The binder covered a mostly helical surface of L-2-amino-thiazoline-4-carboxylic acid hydrolase from Pseudonocardiaceae, where nonpolar patches lay among charged residues and beside a loop near the N-terminus.

Target sequence: MERAGRPARARVRTEKDTTTVNEQIIELFRAHLADRVPATELDDGVARVVALVGGDSPHLALTATVVAGYRALLGRVPREQALLLVAQAFHEPLRPYVHDTTKAALDAADDPFRVITDVSKDREENYFGADFAFARSSDEDSYLVDVTRCFYVEVLAACGVPELGPVFCEFDASWIGAIDRDRHGVDFTRPTTIARGGATCPFHFRRTGRRRA

The starting design, a 93-residue minibinder: GFKEIFERLQEAFIEFKKNAPDLGTQAKEFKKFLNAAKDLYDEIKDSDDLFFVEFFKELVEEFEEVLEDIRENPDEPLDTDGVIAEVIFLFNF

Co-folded model of the target and the binder:
């Protein structure tokens, strides 16, 4: 690589279809609940949420599936246990893959800050899309994005199950936990979320003065 | 295991970065990396972890596209952090 005279060429990004991504998550979620909740009960529950909310969002099927799983579990166990089980089914199937891949990739990067903020920008634009709203501020050392409207929160409120909101927020724990402040030179904070009563969900990335030794 | 396979892939990518300091050697050295990734895929392709097998296949296909991009743009240095960001995006949605 030529360090002094030629900037690296920006790569044309391969886009992943949001519907396909969400179908993979749904499949793993359903498989994780298969011995507790009959597939037909999940199907019926999903259909009820889709009929209630309507629209063509690529995020509706996933959100509806989590709601349906939660409601089915409420018929079998107390609420606290239903929340735990639905969170496990939603988070655990992908958690080690997401965490370990993100960590290994950041460990290999020349500029982990640039890498993780580029991924954030891609997710905002190409995965989350128009069902979410963002306010952004950035400079050389920070990328500060606030989610100001969250499709998940809106659907959960319409379904009368706002307590599932934090379950969706904590799906992010796998990649957040892969960021090592000292090793990667990235300080990430999310002190609040809309689902937990905040005005926004601040996803704030800042460079530190420290990088891997 | 899955973690060990990714660590070996990471090591191969670091070796590519070390050995390809100029534009004249990028495609040749990236081809070596791609072949290492294909060898890793061959080790795991019969695994019962179908999600991991399919994911790794998609990763190799992405690296084939990167090689074509290098060949089509021989006067530009590869954006290795951009490749890394693509890997995270493919895996992490």
């Amino acid at each position: 690589m030529e360090r002094a005279g030629r900037p690296a060429r920006a790569r044309v990004r391969t886009e992943k279809d949001t519907t396909t991504v969400n179908e993979q998550i749904i499949e793993l979620f359903r498989a994780h609940l298969a011995d507790r909740v009959p597939a037909t009960e999940l199907d019926d529950g999903v259909a009820r949420v889709v009929a209630l909310v309507g629209g063509d969002s690529p995020h509706l099927a996933l959100t509806a599936t989590v709601v349906a799983g939660y409601r089915a579990l409420l018929g079998r166990v107390p609420r606290e246990q239903a929340l735990l089980l639905v969170a496990q089914a939603f988070h655990e199937p992908l958690r080690p893959y997401v965490h370990d891949t993100t960590k290994a990739a950041l460990d290999a990067a020349d500029d982990p800050f640039r890498v993780i903020t580029d991924v954030s920008k891609d997710r905002e634009e190409n995965y989350f899309g128009a069902d979410f709203a963002f306010a952004r501020s950035s400079d050389e050392d920070s990328y500060l994005v606030d989610v100001t409207r969250c499709f998940y929160v809106e659907v959960l409120a319409a379904c009368g199950v706002p307590e599932l909101g934090p379950v969706f927020c904590e799906f992010d724990a796998s990649w957040i936990g892969a960021i090592d402040r000292d090793r990667h030179g990235v300080d990430f904070t999310r002190p609040t979320t809309i689902a937990r009563g905040g005005a926004t969900c601040p996803f704030h990335f800042r460079r530190t003065g420290r990088r891997r030794a | 295991g899955f973690k060990e396979i990714f660590e070996r892939l990471q090591e191969a990518f670091i070796e590519f970065k070390k050995n390809a300091p100029d534009l004249g050697t990028q495609a040749k050295e990236f081809k070596k990396f791609l072949n290492a990734a294909k060898d890793l895929y061959d080790e795991i392709k019969d695994s019962d972890d179908l999600f991991f097998v399919e994911f790794f296949k998609e990763l190799v296909e992405e690296f084939e596209e990167v090689l074509e991009d290098i060949r089509e743009n021989p006067d530009e240095p590869l954006d290795t952090d951009g490749v890394i960001a693509e890997v995270i995006f493919l895996f992490n949605f």

All structures and outcomes here came from computation, with nothing measured experimentally.

At the outset, binder helix 1 lay along target residues Y97 to D110. Helix 3 reached from target L28 and L94 to the N-terminal loop, while helix 4 covered target A105, V115 and V119. Each trial was compared with the current lead, initially the starting design.

Trial 1 made N73F and F93Q, and the variant was predicted to bind more weakly. Binder F93 had touched target V21, I25 and L94, whereas glutamine kept only V21, suggesting a poorer match to this nonpolar patch. Position 73 also lost its contact with target R9, so either mutation could have been responsible. Neither was kept.

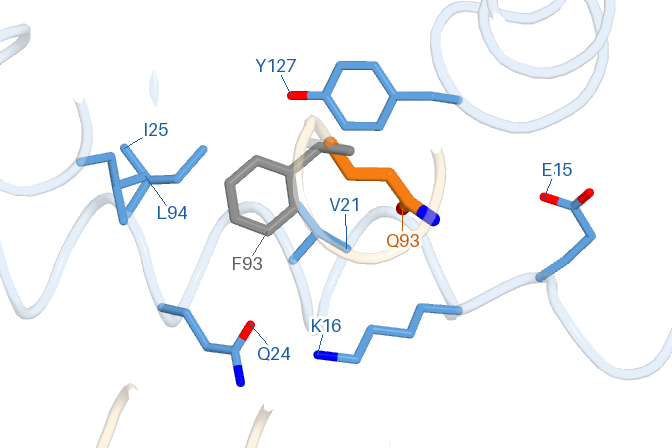
F93Q near target V21, I25 and L94, with the old side chain gray, the new one orange and target residues blue. Each close-up shows one of several predicted models, with close polar atoms joined by dashes; the discussion ignores those that don't recur across predictions.

Trial 2 combined F2S and I84L, which were computed to be favorable and gave a new lead. Serine stayed against target Y97 and offered target D100 a hydrogen bond that a phenyl ring cannot make, while the backbone of binder K3 also bonded to D100. Leucine met the same target residues as isoleucine, A105, A108, A109 and V115, so any contribution from it may have come from shape.

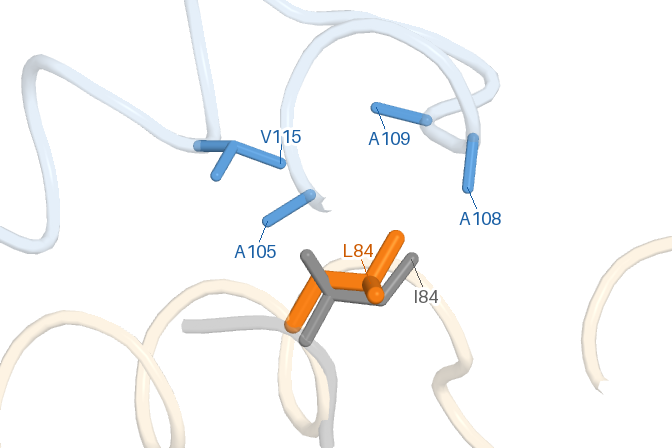
I84L beside target A105, A108, A109 and V115.

With K17A and L84A, trial 3 was predicted to bind far more weakly and was dropped. Binder K17 gave up a salt bridge to target D110 and a hydrogen bond to the backbone of target A108. At position 84, alanine reached only target V115. Both truncations probably loosened the hold on the same end of a target helix.

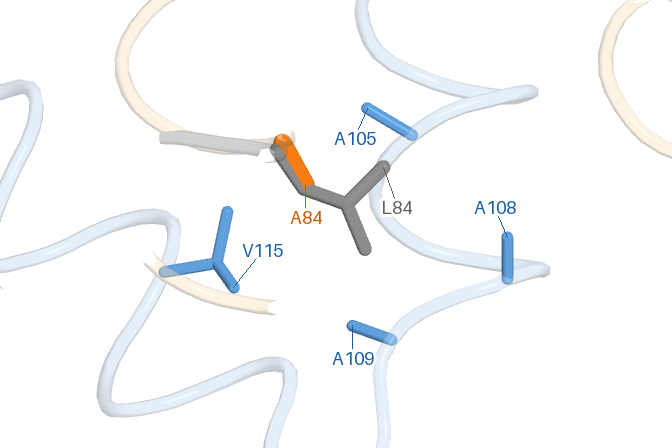
L84A beside target A105, A108, A109 and V115.

Trial 4 introduced F51I and E62Q, leaving predicted binding about the same. The smaller isoleucine retained target L28 and Y97 but lost Q24 and L94. Glutamine traded a salt bridge with target R11 for contact with R13. New contacts elsewhere, including binder F55 with target L94, may have compensated. The current lead stayed.

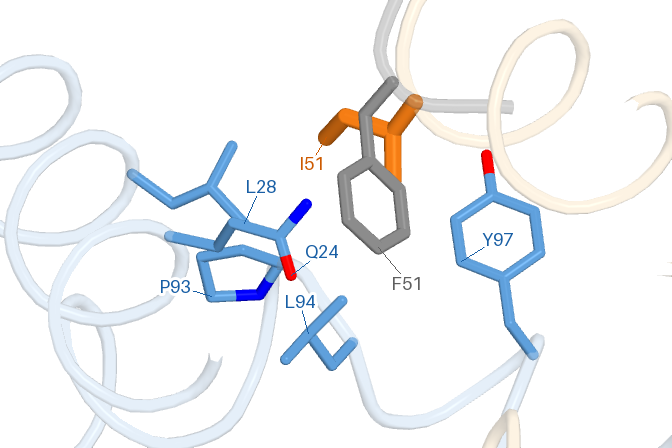
F51I among target Q24, L28, L94 and Y97.

In trial 5, E86H and F89H were computed to be neutral and were not adopted. Binder H86 still touched target R13. Binder H89 covered less of the target than phenylalanine had but formed a hydrogen bond to target D122, perhaps an even exchange.

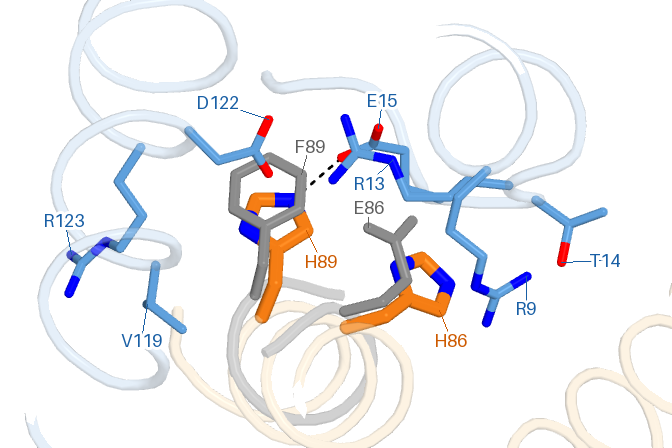
F89H and E86H near target R13, T14, D122 and R123.

Trial 6 paired F6W with L84I, a combination computed to be unfavorable and set aside. Tryptophan gained a hydrogen bond to target T101 but left Y97, and binder S2 lost its bond to target D100. The larger ring may have disturbed helix 1, although the return to isoleucine could also have mattered despite its unchanged neighbors.

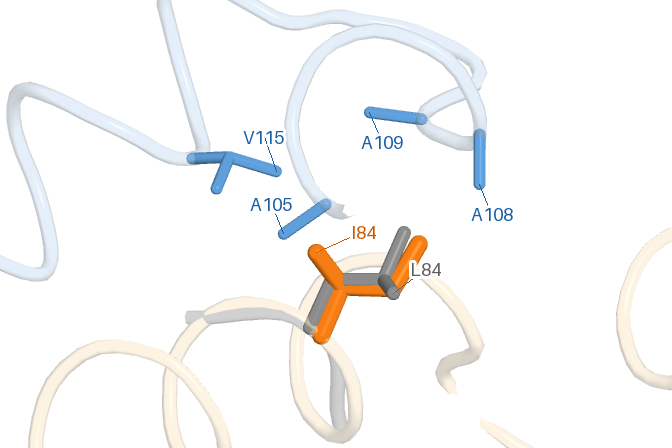
L84I beside target A105, A108, A109 and V115.

Trial 7, carrying E62Y and L90Q, was predicted to bind more tightly and became the current lead. In place of glutamate's salt bridge to target R11, tyrosine lay against target V12 and T14 and hydrogen-bonded to the V12 backbone. Its ring and hydroxyl plausibly suited a loop offering both nonpolar surface and free backbone groups. Binder V66 and D69 also gained contact with target V12, and binder Q90 met target T14 where leucine had only grazed the loop.

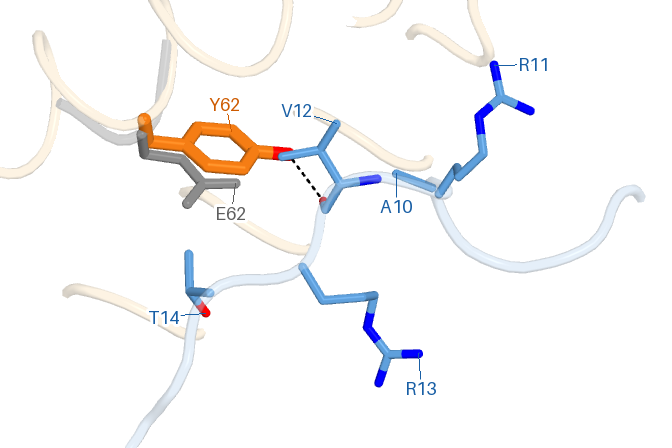
E62Y along target R11, V12, R13 and T14.

F51I and E86Q, in trial 8, made little difference to predicted binding and were not kept. Isoleucine now touched only target L28. Glutamine surrendered salt bridges to target R9 and R13, but replaced a like-charge approach to target D122 with a hydrogen bond, which may have offset the losses.

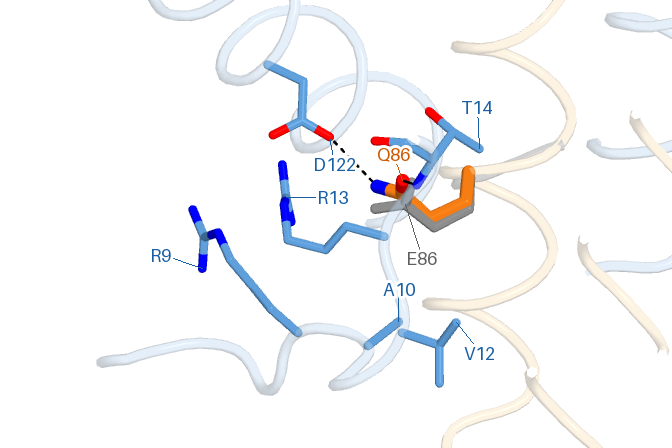
E86Q near target R9, R13, T14 and D122.

Trial 9 tested Q10D and E86R, and the computed effect was again neutral, leaving the lead in place. Aspartate preserved the contact with target A104. Arginine had no lasting partner, losing glutamate's salt bridges and hydrogen bonds, and binder Y62 lost its bond to target V12. The contacts did not readily explain why this cost so little.

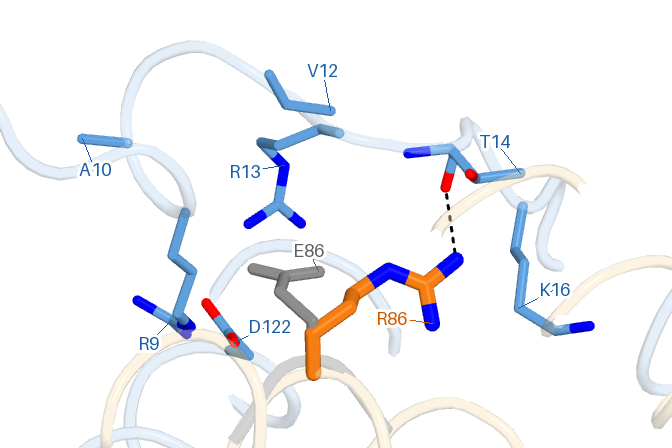
E86R near target R9, R13, T14 and D122.

In trial 10, F55N and F89N were computed to be favorable, and both were carried forward. Binder F55 had lacked a stable contact, whereas asparagine hydrogen-bonded to target K16. Binder F89 had rested against target K16, D122, R123 and N126, while its replacement only brushed the surface. The backbone of binder N92 also regained a hydrogen bond to target R123. The new polar bonds may have outweighed the lost packing, but neither mutation was tested alone.

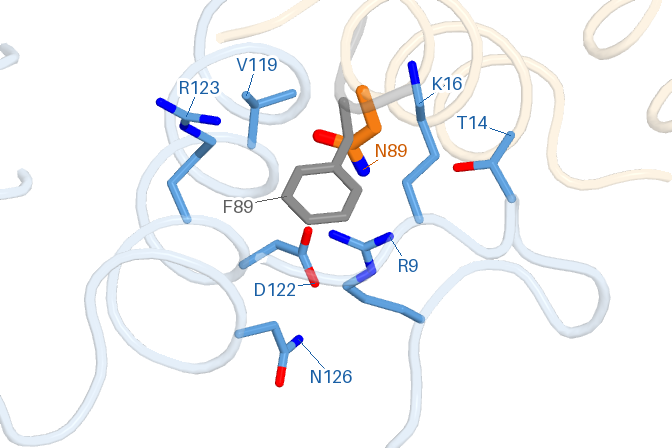
F89N near target K16, D122, R123 and N126.

Trial 11 made Q10A and N35D, with no appreciable change in predicted binding or replacement of the lead. Alanine touched target A104 as glutamine had, suggesting that a short side chain sufficed. Position 35 had no persistent target contact in either form.

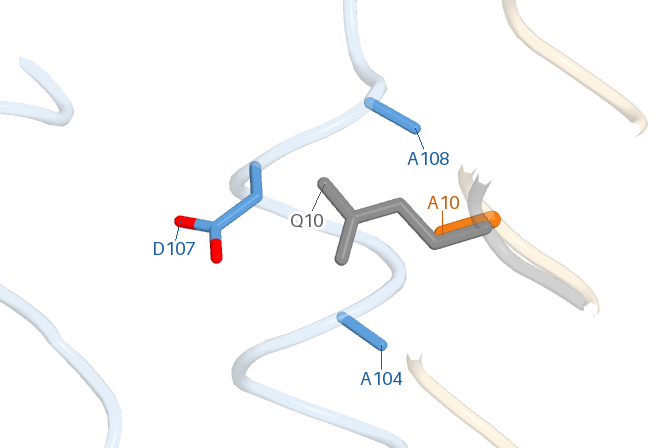
Q10A beside target A104, D107 and A108.

The S2N and L84Y variant of trial 12 was predicted to bind more weakly and was discarded. Asparagine bonded to target Y97 instead of D100, binder K3 lost its backbone bond to D100, and binder F6 lost contact with both. Tyrosine kept the target alanines and added V115, though its bulk may have fitted them poorly.

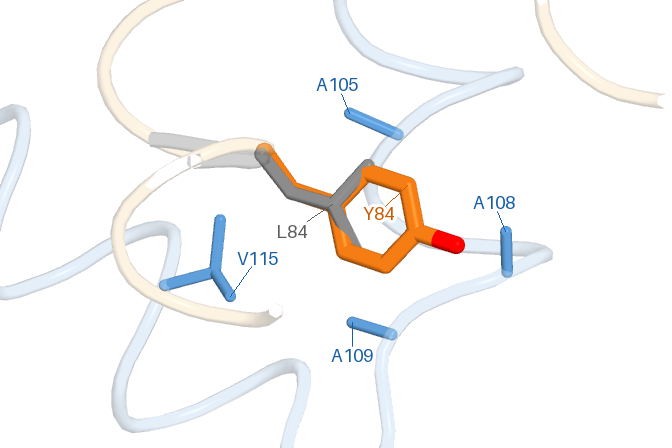
L84Y beside target A105, A108, A109 and V115.

Trial 13 brought in S2D and N55E, which were computed to be neutral overall. Glutamate formed a salt bridge with target K16 and a hydrogen bond to Q24. Aspartate, however, replaced serine's hydrogen bond to target D100 with a nearby like charge. A gain and a penalty may have cancelled, and the current lead remained.

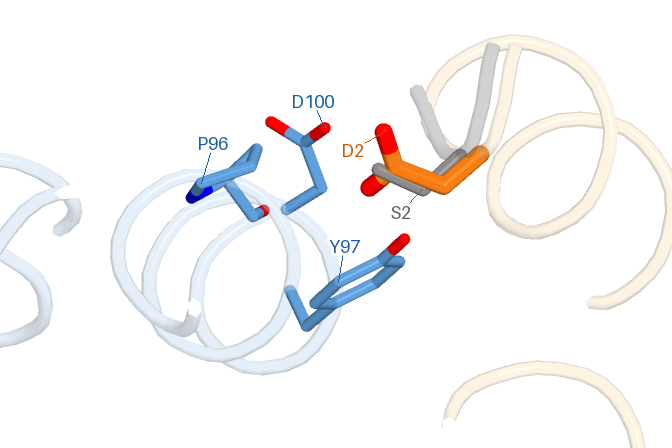
S2D near target P96, Y97 and D100.

After N89L and Q90E in trial 14, predicted binding was essentially unchanged, and neither was retained. Leucine settled against target V119 and D122, and glutamate added a salt bridge to target K16. Against these gains, binder N92 lost its backbone bond to target R123, possibly balancing them.

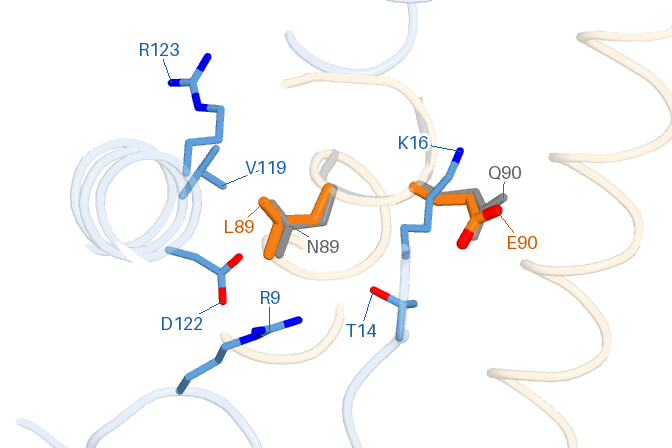
N89L and Q90E near target K16, V119, D122 and R123.

Trial 15 joined S2H with Q10A and was predicted to bind about as tightly as the current lead, which stood. Histidine preserved the hydrogen bond to target D100 and added contact with P96, although binder K3 lost its backbone bond. Alanine again maintained contact with target A104.

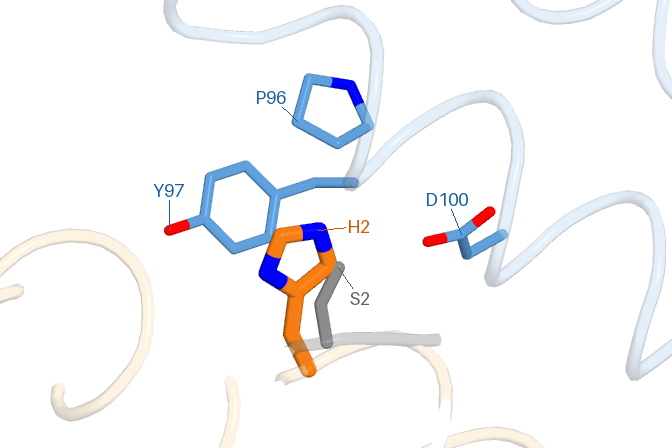
S2H near target P96, Y97 and D100.

The best design overall came from trial 10 and carried F2S, F55N, E62Y, I84L, F89N and L90Q. It was predicted to bind far more tightly than the start, with a confidently modelled interface.

Final sequence: GSKEIFERLQEAFIEFKKNAPDLGTQAKEFKKFLNAAKDLYDEIKDSDDLFFVENFKELVEYFEEVLEDIRENPDEPLDTDGVLAEVINQFNF

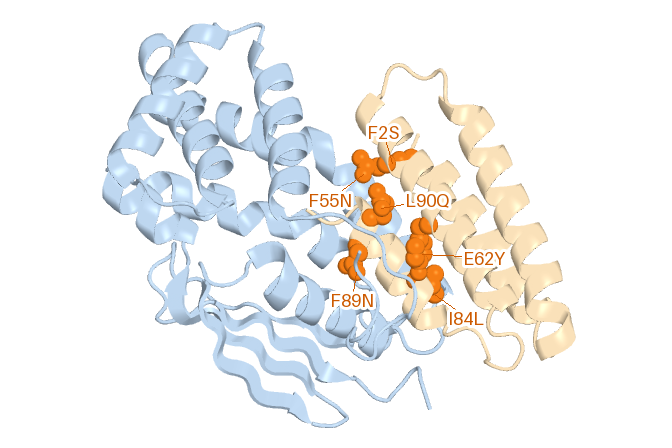
The final complex, with the target pale blue, the binder pale orange and side chains that differ from the start as orange spheres.

Taken together, the predictions favored a binder that covered the target's nonpolar patches and placed hydrogen bonds around them, although paired mutations left each individual preference an inference. Leucine was preferred at binder position 84, against target A105, A108 and A109, with binder K17 nearby to engage target D110. A large hydrophobic residue, binder F93, suited target V21, I25 and L94. Around these, the predictions favored a hydrogen-bond donor such as serine at position 2 for target D100, tyrosine at 62 for the loop around target V12, and a polar or acidic side chain at 55 for target K16.

Binder positions 10, 51, 86 and 89 were more forgiving. The changes to avoid were those found in variants predicted to bind more weakly: alanine or tyrosine at 84, alanine at 17, glutamine at 93, and helix 1 mutations such as F6W and S2N that came with lost hydrogen bonds to target D100.